# Refining a nanobody against a fungal ABM domain protein

The target, an ABM domain-containing protein from Ceratobasidium sp. AG-Ba: MDTNLENLKGKIILHGHITAKEGQAERLQGLAKDIHDYALAGNEPGCLAHKLCRNGNDFLVFEEFASVEAVKAHRESPPFQAFLSEIEGGALSTGPPQMAFYEEV

The starting binder, a nanobody: DVQLQASGGGSVQAGGSLRLSCVASQNIFPNAFFGWYRQVPGSQRERVALITEAFQYVAGSVEGRFTISRDNAKNSIYLQMNNLKPEDSAVYYCRAVIHDSYWGQGTQVTVSS

Folding the sequences together gives this model.
């Protein structure tokens, strides 16, 4: 699915899901909130919308980007890199993020 | 426990190519993160690339030159490294994250100018 990002043209719509391990939801929320706040504070002009949502240990993000380049820039952001490091440690989430990408119609 | 075997390192001239392989001891797809990291002595390990079923990342410093891929049937992850530069010289490690984090042994890549 992520390997098809290059085939999408125009604005990119993304939704993602991740589940915190028991006892880790507040930590995951904090890391995810840092990503959200950084992107919307003017650091990422190509991030057009970003909604971070939570139900218990489950998190949903809905994002809109101006281009594939904007998605790539988002993933290089310092808070995104910090988030990657935490989930790579194995203690934060039950598995990797699930993601899907769409063009707006 | 998962065991990872990394291979494919070696010496190459600048501009050359190498392909690193990492074989997992058991089928851990699709629910795993896999990644390649590199380390120069005296420095922290640096994330080079990640792959999951839904997600890929390649560090900006190697974008366009390195490609991560996987072969689920062989429980293998690959790093194709093209247009190698002396600054790419490092020990390369593969990593898998399932419930815990597992590291392979390093494989040395040396790029001479």
């Amino acid at each position: 699915m992520d390997t098809n990002l290059e085939n999408l043209k125009g604005k990119i719509i993304l939704h993602g899901h991740i589940t915190a391990k028991e006892g880790q939801a507040e930590r995951l929320q904090g890391l995810a909130k840092d990503i959200h706040d950084y992107a919307l504070a003017g650091n990422e002009p190509g991030c057009l919308a970003h909604k971070l949502c939570r139900n218990g240990n489950d998190f949903l993000v809905f994002e809109e980007f101006a281009s594939v380049e904007a998605v790539k820039a988002h993933r290089e952001s310092p808070p995104f890199q910090a988030f990657l490091s935490e989930i790579e440690g194995g203690a934060l989430s039950t598995g990797p993020p699930q993601m899907a990408f769409y063009e707006e119609v | 426990d998962v065991q990872l075997q990394a291979s494919g390192g070696g010496s190459v001239q600048a501009g050359g190519s190498l392909r690193l392989s990492c074989v997992a001891s058991q089928n851990i797809f699709p629910n795993a993160f896999f990644g390649w990291y590199r380390q120069v002595p005296g420095s922290q390990r640096e994330r080079v690339a990640l792959i999951t079923e839904a997600f890929q990342y390649v560090a900006g410093s190697v974008e366009g030159r390195f490609t991560i891929s996987r072969d689920n049937a062989k429980n293998s992850i690959y790093l194709q490294m093209n247009n190698l530069k002396p600054e790419d010289s490092a020990v390369y490690y593969c990593r898998a994250v399932i419930h815990d984090s597992y590291w392979g042994q390093g494989t040395q890549v040396t790029v001479s100018s």

The site combined a helical face of the target, including K72, R75, E76, F80, Q81, L84, I87 and E88, with the loop prolines P96 and P97 and the strand residue M99. The binder met it with all three CDRs and part of its framework. Numbering is sequential along each chain and follows no antibody scheme.

All structures and effects here came from comparing computational predictions, and nothing was measured. Each step was applied to the current lead, initially the starting binder, and was kept only if it improved on that lead.

## Step 1: L50D

L50D yielded a binder predicted to grip the target far less firmly than the current lead. The leucine, in CDR2, had rested against target L84 and E88, and the variant could not be placed reliably. Aspartate probably sacrificed nonpolar contact while bringing negative charge near that glutamate.

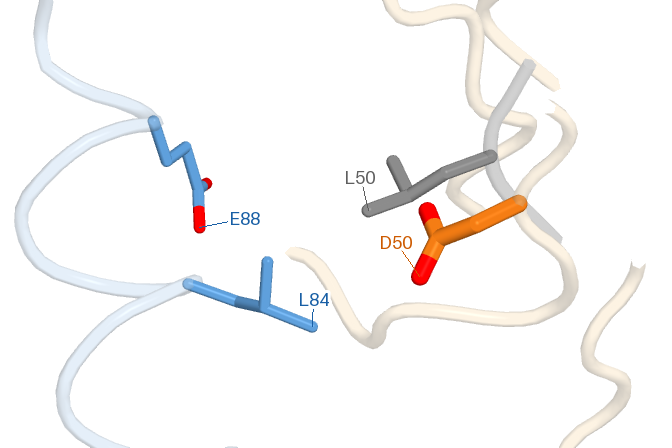
L50D beside target L84 and E88, with the old side chain gray, the new one orange and target residues blue. Each close-up shows one of several predicted models, with close polar atoms joined by dashes; the description keeps to bonds found in a majority of the models.

## Step 2: A54M

With A54M, the binder was expected to bind about as before. The CDR2 alanine had only grazed the target around D2, P97 and M99. Methionine reached target Q98, and binder Q56 met target M1, but these additions brought no clear benefit, so alanine stayed.

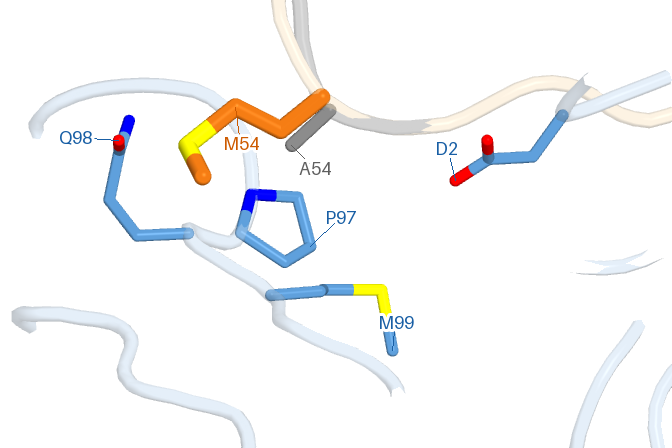
A54M with target D2, P97, Q98 and M99.

## Step 3: Y57L

Predicted affinity following Y57L fell steeply relative to the current lead. This CDR2 tyrosine had lain against target E76 and hydrogen-bonded to both E76 and Q81. Leucine has neither a ring nor a hydroxyl, which may explain why no dependable complex emerged.

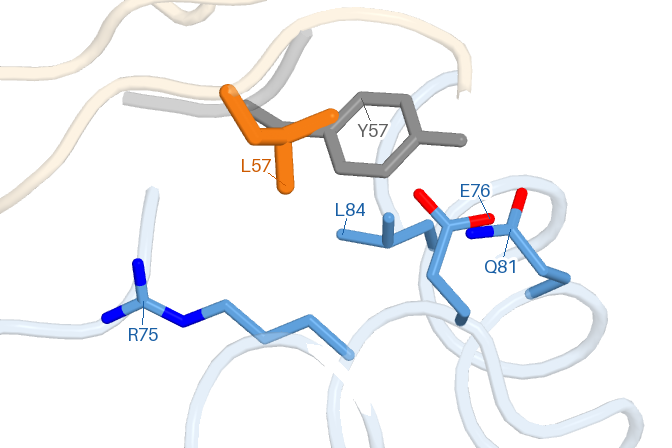
Y57L with target R75, E76, Q81 and L84.

## Step 4: F55D+I98F

F55D+I98F gave a binder modelled to hold the target less firmly. In CDR2, F55 had nestled among target R75, F80, L84 and M99. Aspartate traded that setting for a salt bridge to R75 and contact with target F101. In CDR3, I98 had brushed target T94, and phenylalanine found no lasting partner. Lost hydrophobic burial was a plausible cause, though neither replacement was tested alone.

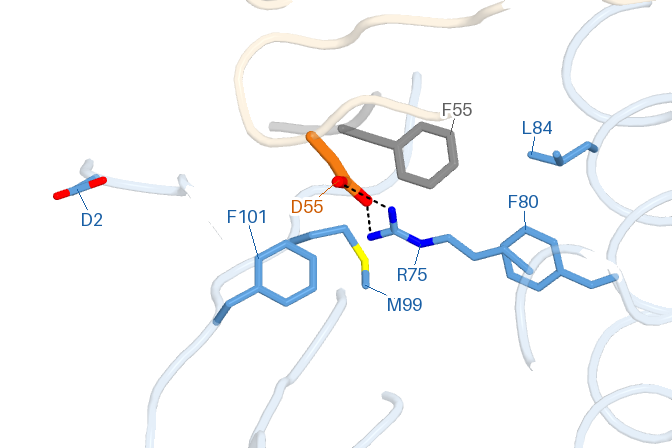
F55D with target R75, F80, L84, M99 and F101.

## Step 5: Y57H

With Y57H, the binder was predicted to bind much less avidly, and its position on the target became uncertain. Histidine is aromatic and can form hydrogen bonds, but it is shorter than tyrosine and perhaps could not bridge target E76 and Q81.

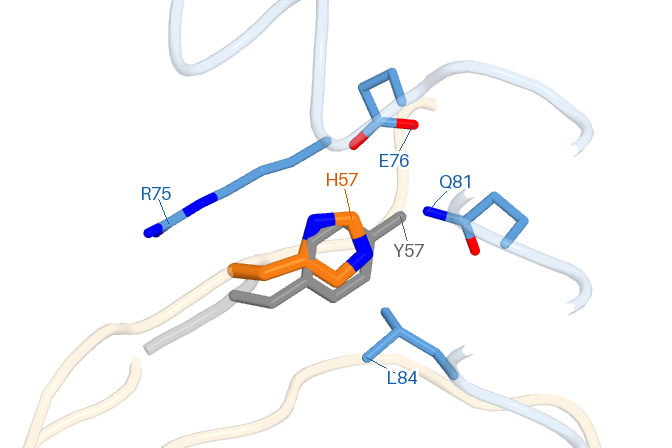
Y57H with target R75, E76, Q81 and L84.

## Step 6: F29S+A54Y

Computed affinity rose following F29S+A54Y, and this variant became the current lead. Position 29, in CDR1, had no persistent target contact before or after. Y54 lay against target Q98 and M99, where alanine had hardly reached, while binder F55 let go of target R75, F80 and L84. A broad ring covering the strand may have helped, but a contribution from F29S could not be excluded.

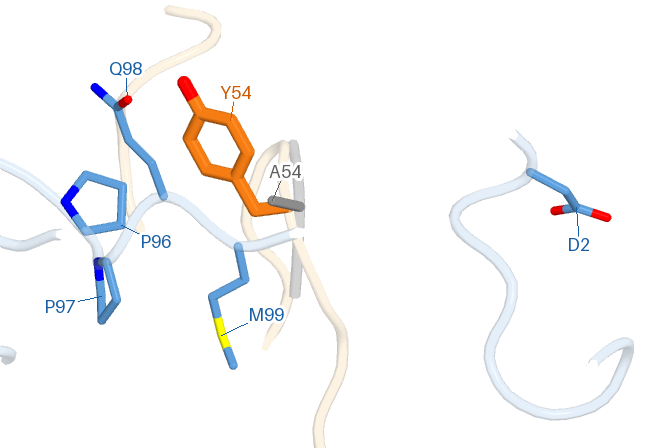
A54Y with target P96, P97, Q98 and M99.

## Step 7: F33W+F55Y

F33W+F55Y produced a binder with a weaker predicted grip than the current lead. In CDR1, tryptophan kept target I87 and P96 and added E88, but gave up G95 and P97. Y55 retained target M99 and lost P97, while binder S101 met target G89. The larger side chains may have fitted poorly beside the proline loop, although their effects could not be separated.

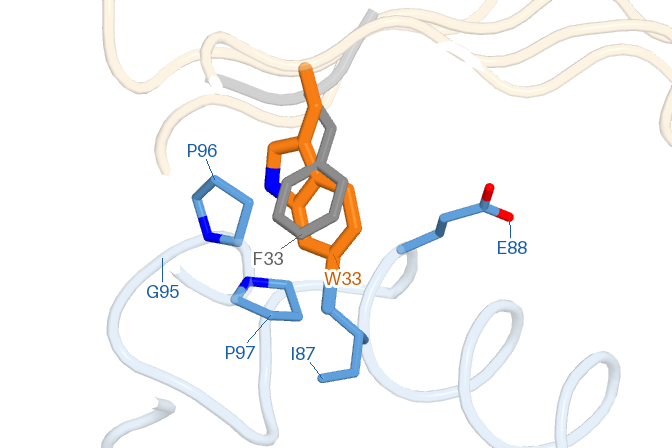
F33W with target I87, E88, G95, P96 and P97.

## Step 8: L50S+Y54W

With L50S+Y54W, the binder was expected to bind far less avidly, and no trustworthy arrangement was found. L50 had covered target L84 and E88, and Y54 had covered target Q98 and M99. Losing the leucine was a reasonable suspect given step 1, but the bulkier tryptophan could also have interfered.

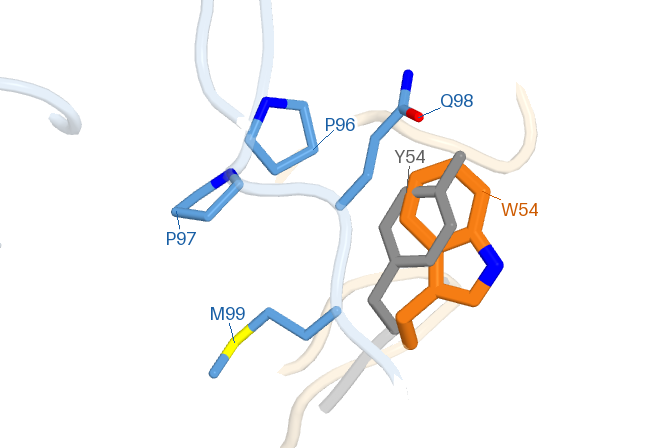
Y54W laid onto the earlier design's pose, with target P96, P97, Q98 and M99.

## Step 9: Y57D

Modelled affinity following Y57D dropped sharply. Aspartate kept a hydrogen bond to target Q81 and touched L84, but lost the tyrosine's contacts with R75 and E76. In the binder's framework, G60 lost its backbone hydrogen bond to target E76, and E63 lost its packing against target K72 and came near the like-charged E76. The tyrosine seemed to support its neighbours' contacts as well as its own.

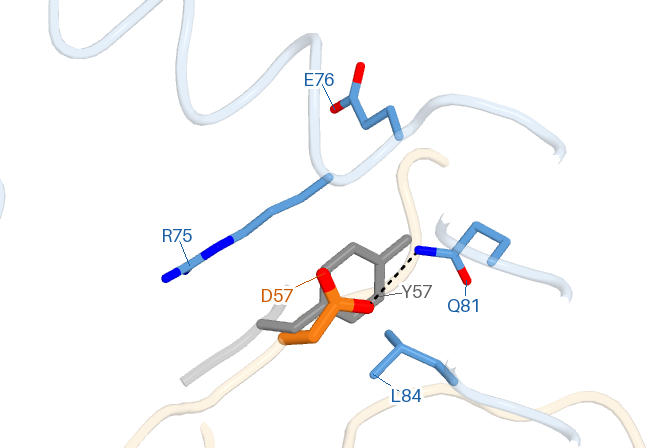
Y57D with target R75, E76, Q81 and L84.

## Step 10: T52A

T52A yielded a binder predicted to grip the target far more firmly, and it became the current lead. Both residues at this CDR2 position touched target P96, so the visible differences lay nearby. Binder Y54 gained a backbone-to-backbone hydrogen bond with target M99, and binder F55 regained target F80 and L84. Removing threonine's branched side chain probably let the loop settle more closely against the target.

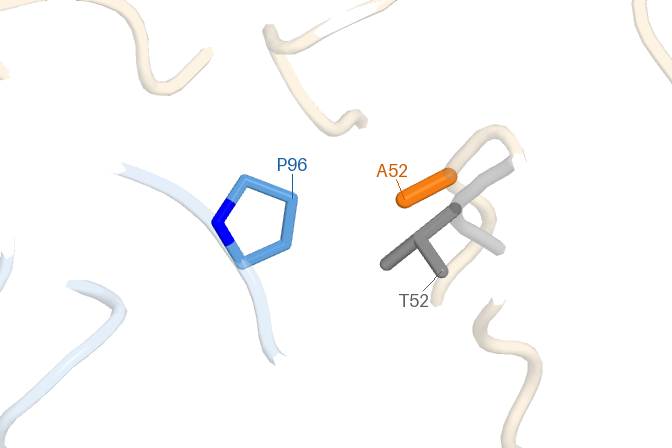
T52A beside target P96.

## Step 11: Q56L

With Q56L, the binder was expected to bind much as the current lead did, and glutamine stayed. This CDR2 position hydrogen-bonded to target R75 through its backbone, which leucine did equally well.

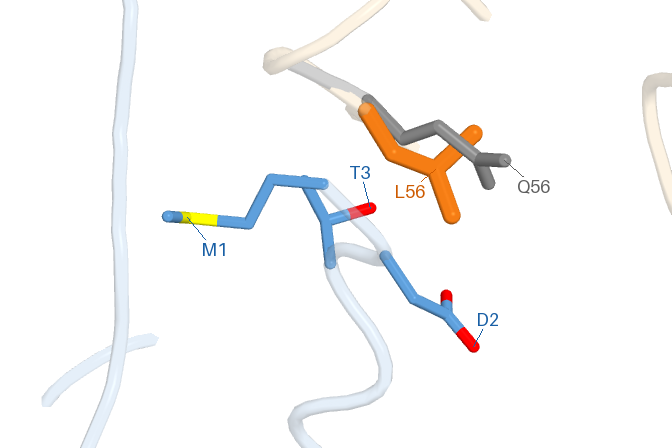
Q56L with target M1, D2 and T3.

## Step 12: F33L

Predicted affinity increased following F33L, making this variant the current lead. Phenylalanine had touched target I87, E88 and P96, whereas leucine touched only P96. Binder R95 also lost its salt bridge to target E88. These losses did not explain the gain, though a smaller side chain may have eased crowding.

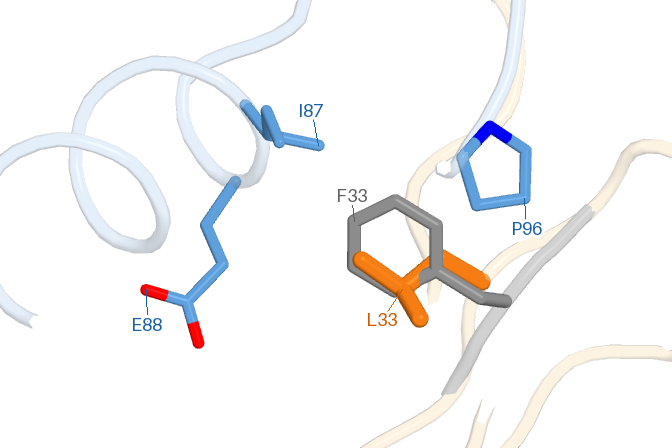
F33L with target I87, E88 and P96.

## Step 13: Q56N

Q56N gave a binder computed to hold the target about as firmly as the current lead, and it was not kept. Asparagine preserved the backbone hydrogen bonds to target D2 and R75 and also leaned on D2. As with leucine, the side chain appeared to matter little.

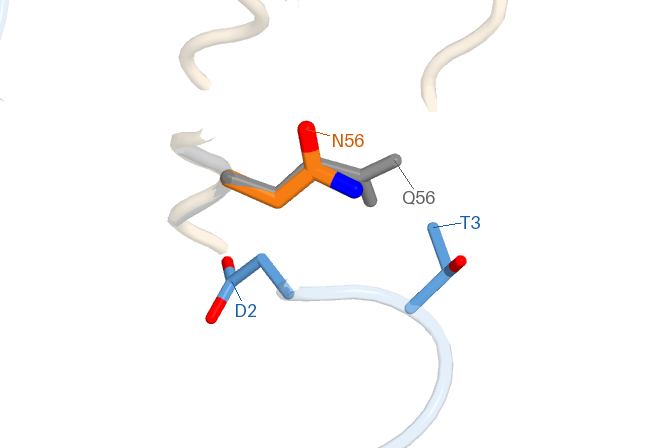
Q56N with target D2 and T3.

## Step 14: V97I

With V97I, the binder was predicted to bind with little change, so valine stayed. Both CDR3 side chains rested on target E88, while binder R95 stopped packing against that glutamate. The extra carbon offered no evident advantage.

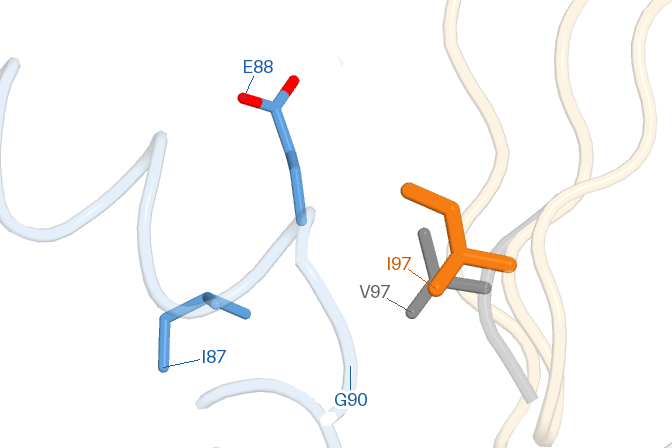
V97I with target I87, E88 and G90.

## Step 15: L50F+A59W

Expected affinity fell a long way following L50F+A59W, and the binder had no reliable placement. In CDR2, L50 had fitted against target L84 and E88, while A59 had just skimmed target E76. Either large ring might have held the surfaces apart, and the pair left open which mattered.

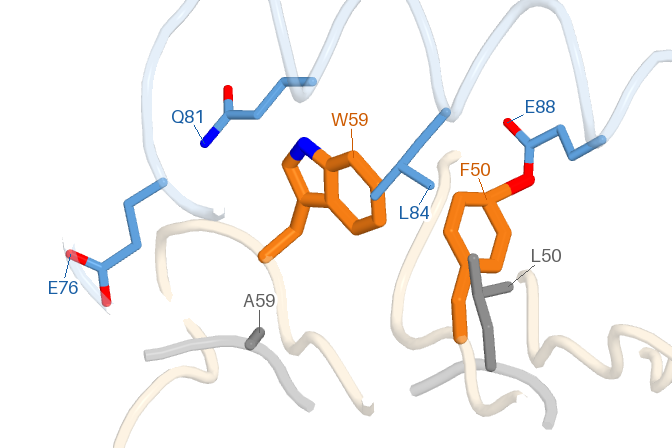
L50F+A59W with target E76, Q81, L84 and E88.

## Step 16: Y57R

Y57R yielded a binder with a much weaker predicted grip and no well-defined complex. Tyrosine had lain against target R75, E76 and L84 and hydrogen-bonded to E76 and Q81. Arginine could in principle pair with the glutamate, but a flexible, charged chain apparently could not stand in for the ring and its hydroxyl.

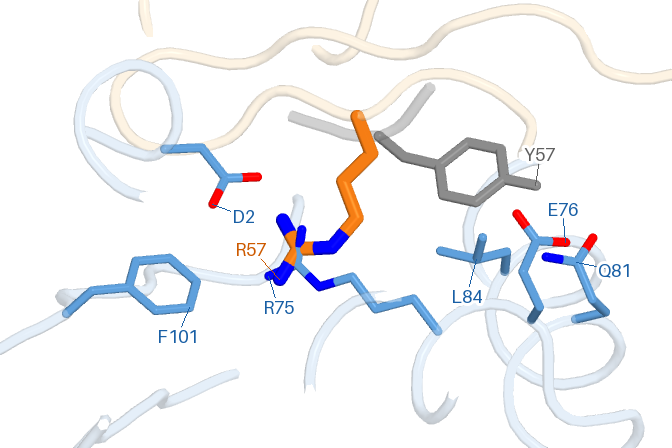
Y57R laid onto the earlier design's pose, with target R75, E76, Q81 and L84.

## Step 17: Y57D

With Y57D, now applied to a later lead, the binder was again modelled to bind far less avidly. Aspartate kept no stable target contact, and the binder shifted. Its framework residue Y37 lost packing against target E88, and R47 lost target L84 and S85. New contacts, from binder N31 to the target P96 backbone and from binder Y54 to target M99 and F101, did not compensate.

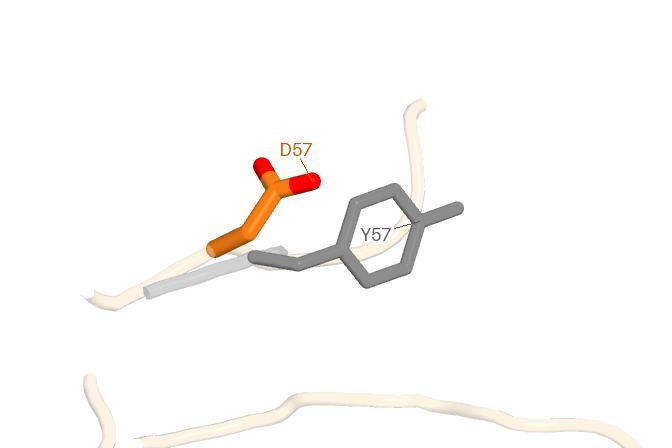
Y57D with the old binder laid onto the new pose, where no target residue is close enough to be drawn.

## Step 18: R95F+V97Y

Computed affinity following R95F+V97Y decreased greatly. In CDR3, F95 still touched target E88 but lacked arginine's hydrogen bond to its backbone. Y97 left E88 for target I87, G90, G95 and P96 and hydrogen-bonded to S93. Binder Y54 moved from target Q98 to M99, A100 and F101, while binder L50 lost target E88 and binder A52 lost target P96. Together, the rings seemed to gain contacts at the expense of the CDR2 fit.

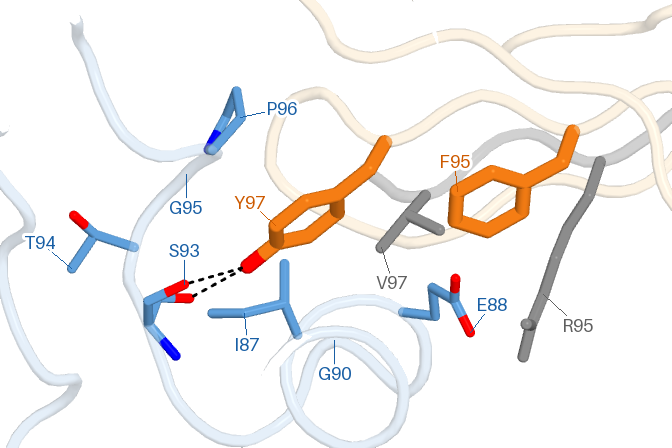
R95F+V97Y with target I87, E88, G90, S93, G95 and P96.

## The final lead

The best design came from step 12 and carried F29S+F33L+T52A+A54Y. It was predicted to bind far more strongly than the starting nanobody, with a confidently modelled interface.

Its sequence: DVQLQASGGGSVQAGGSLRLSCVASQNISPNALFGWYRQVPGSQRERVALIAEYFQYVAGSVEGRFTISRDNAKNSIYLQMNNLKPEDSAVYYCRAVIHDSYWGQGTQVTVSS

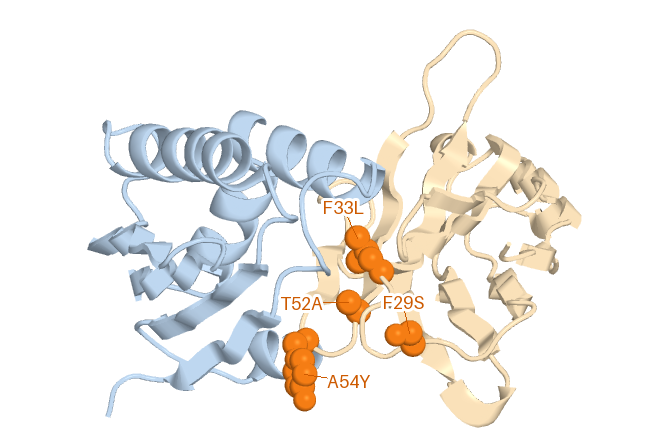
The whole final complex, with the target pale blue, the binder pale orange and side chains that differ from the start as orange spheres.

## What this target wants

The predictions favored an interface centred on CDR2. Binder Y57 supplied a ring against the target's helical face and hydrogen bonds to its E76 and Q81, and every alternative tried was much worse. Position 50 appeared to need a medium-sized nonpolar side chain against target L84 and E88, and position 55 a hydrophobic ring among target F80, L84 and M99.

Beside target P96, the predictions favored smaller side chains, with alanine at binder position 52 and leucine at 33. Tyrosine suited position 54 along target Q98 and M99, although it arrived together with F29S. Position 56 worked through its backbone and tolerated both replacements. Around this core, binder Y37, R47, R95 and V97 surrounded target E88, and binder E63 paired with target K72, though the framework residues were never varied.

The predictions argued against losing Y57 or L50 and, less conclusively, against a charge at 55, tryptophan at 33, or aromatic rings at both 95 and 97. Added contacts alone were a poor guide, and making room sometimes appeared to help more than filling it.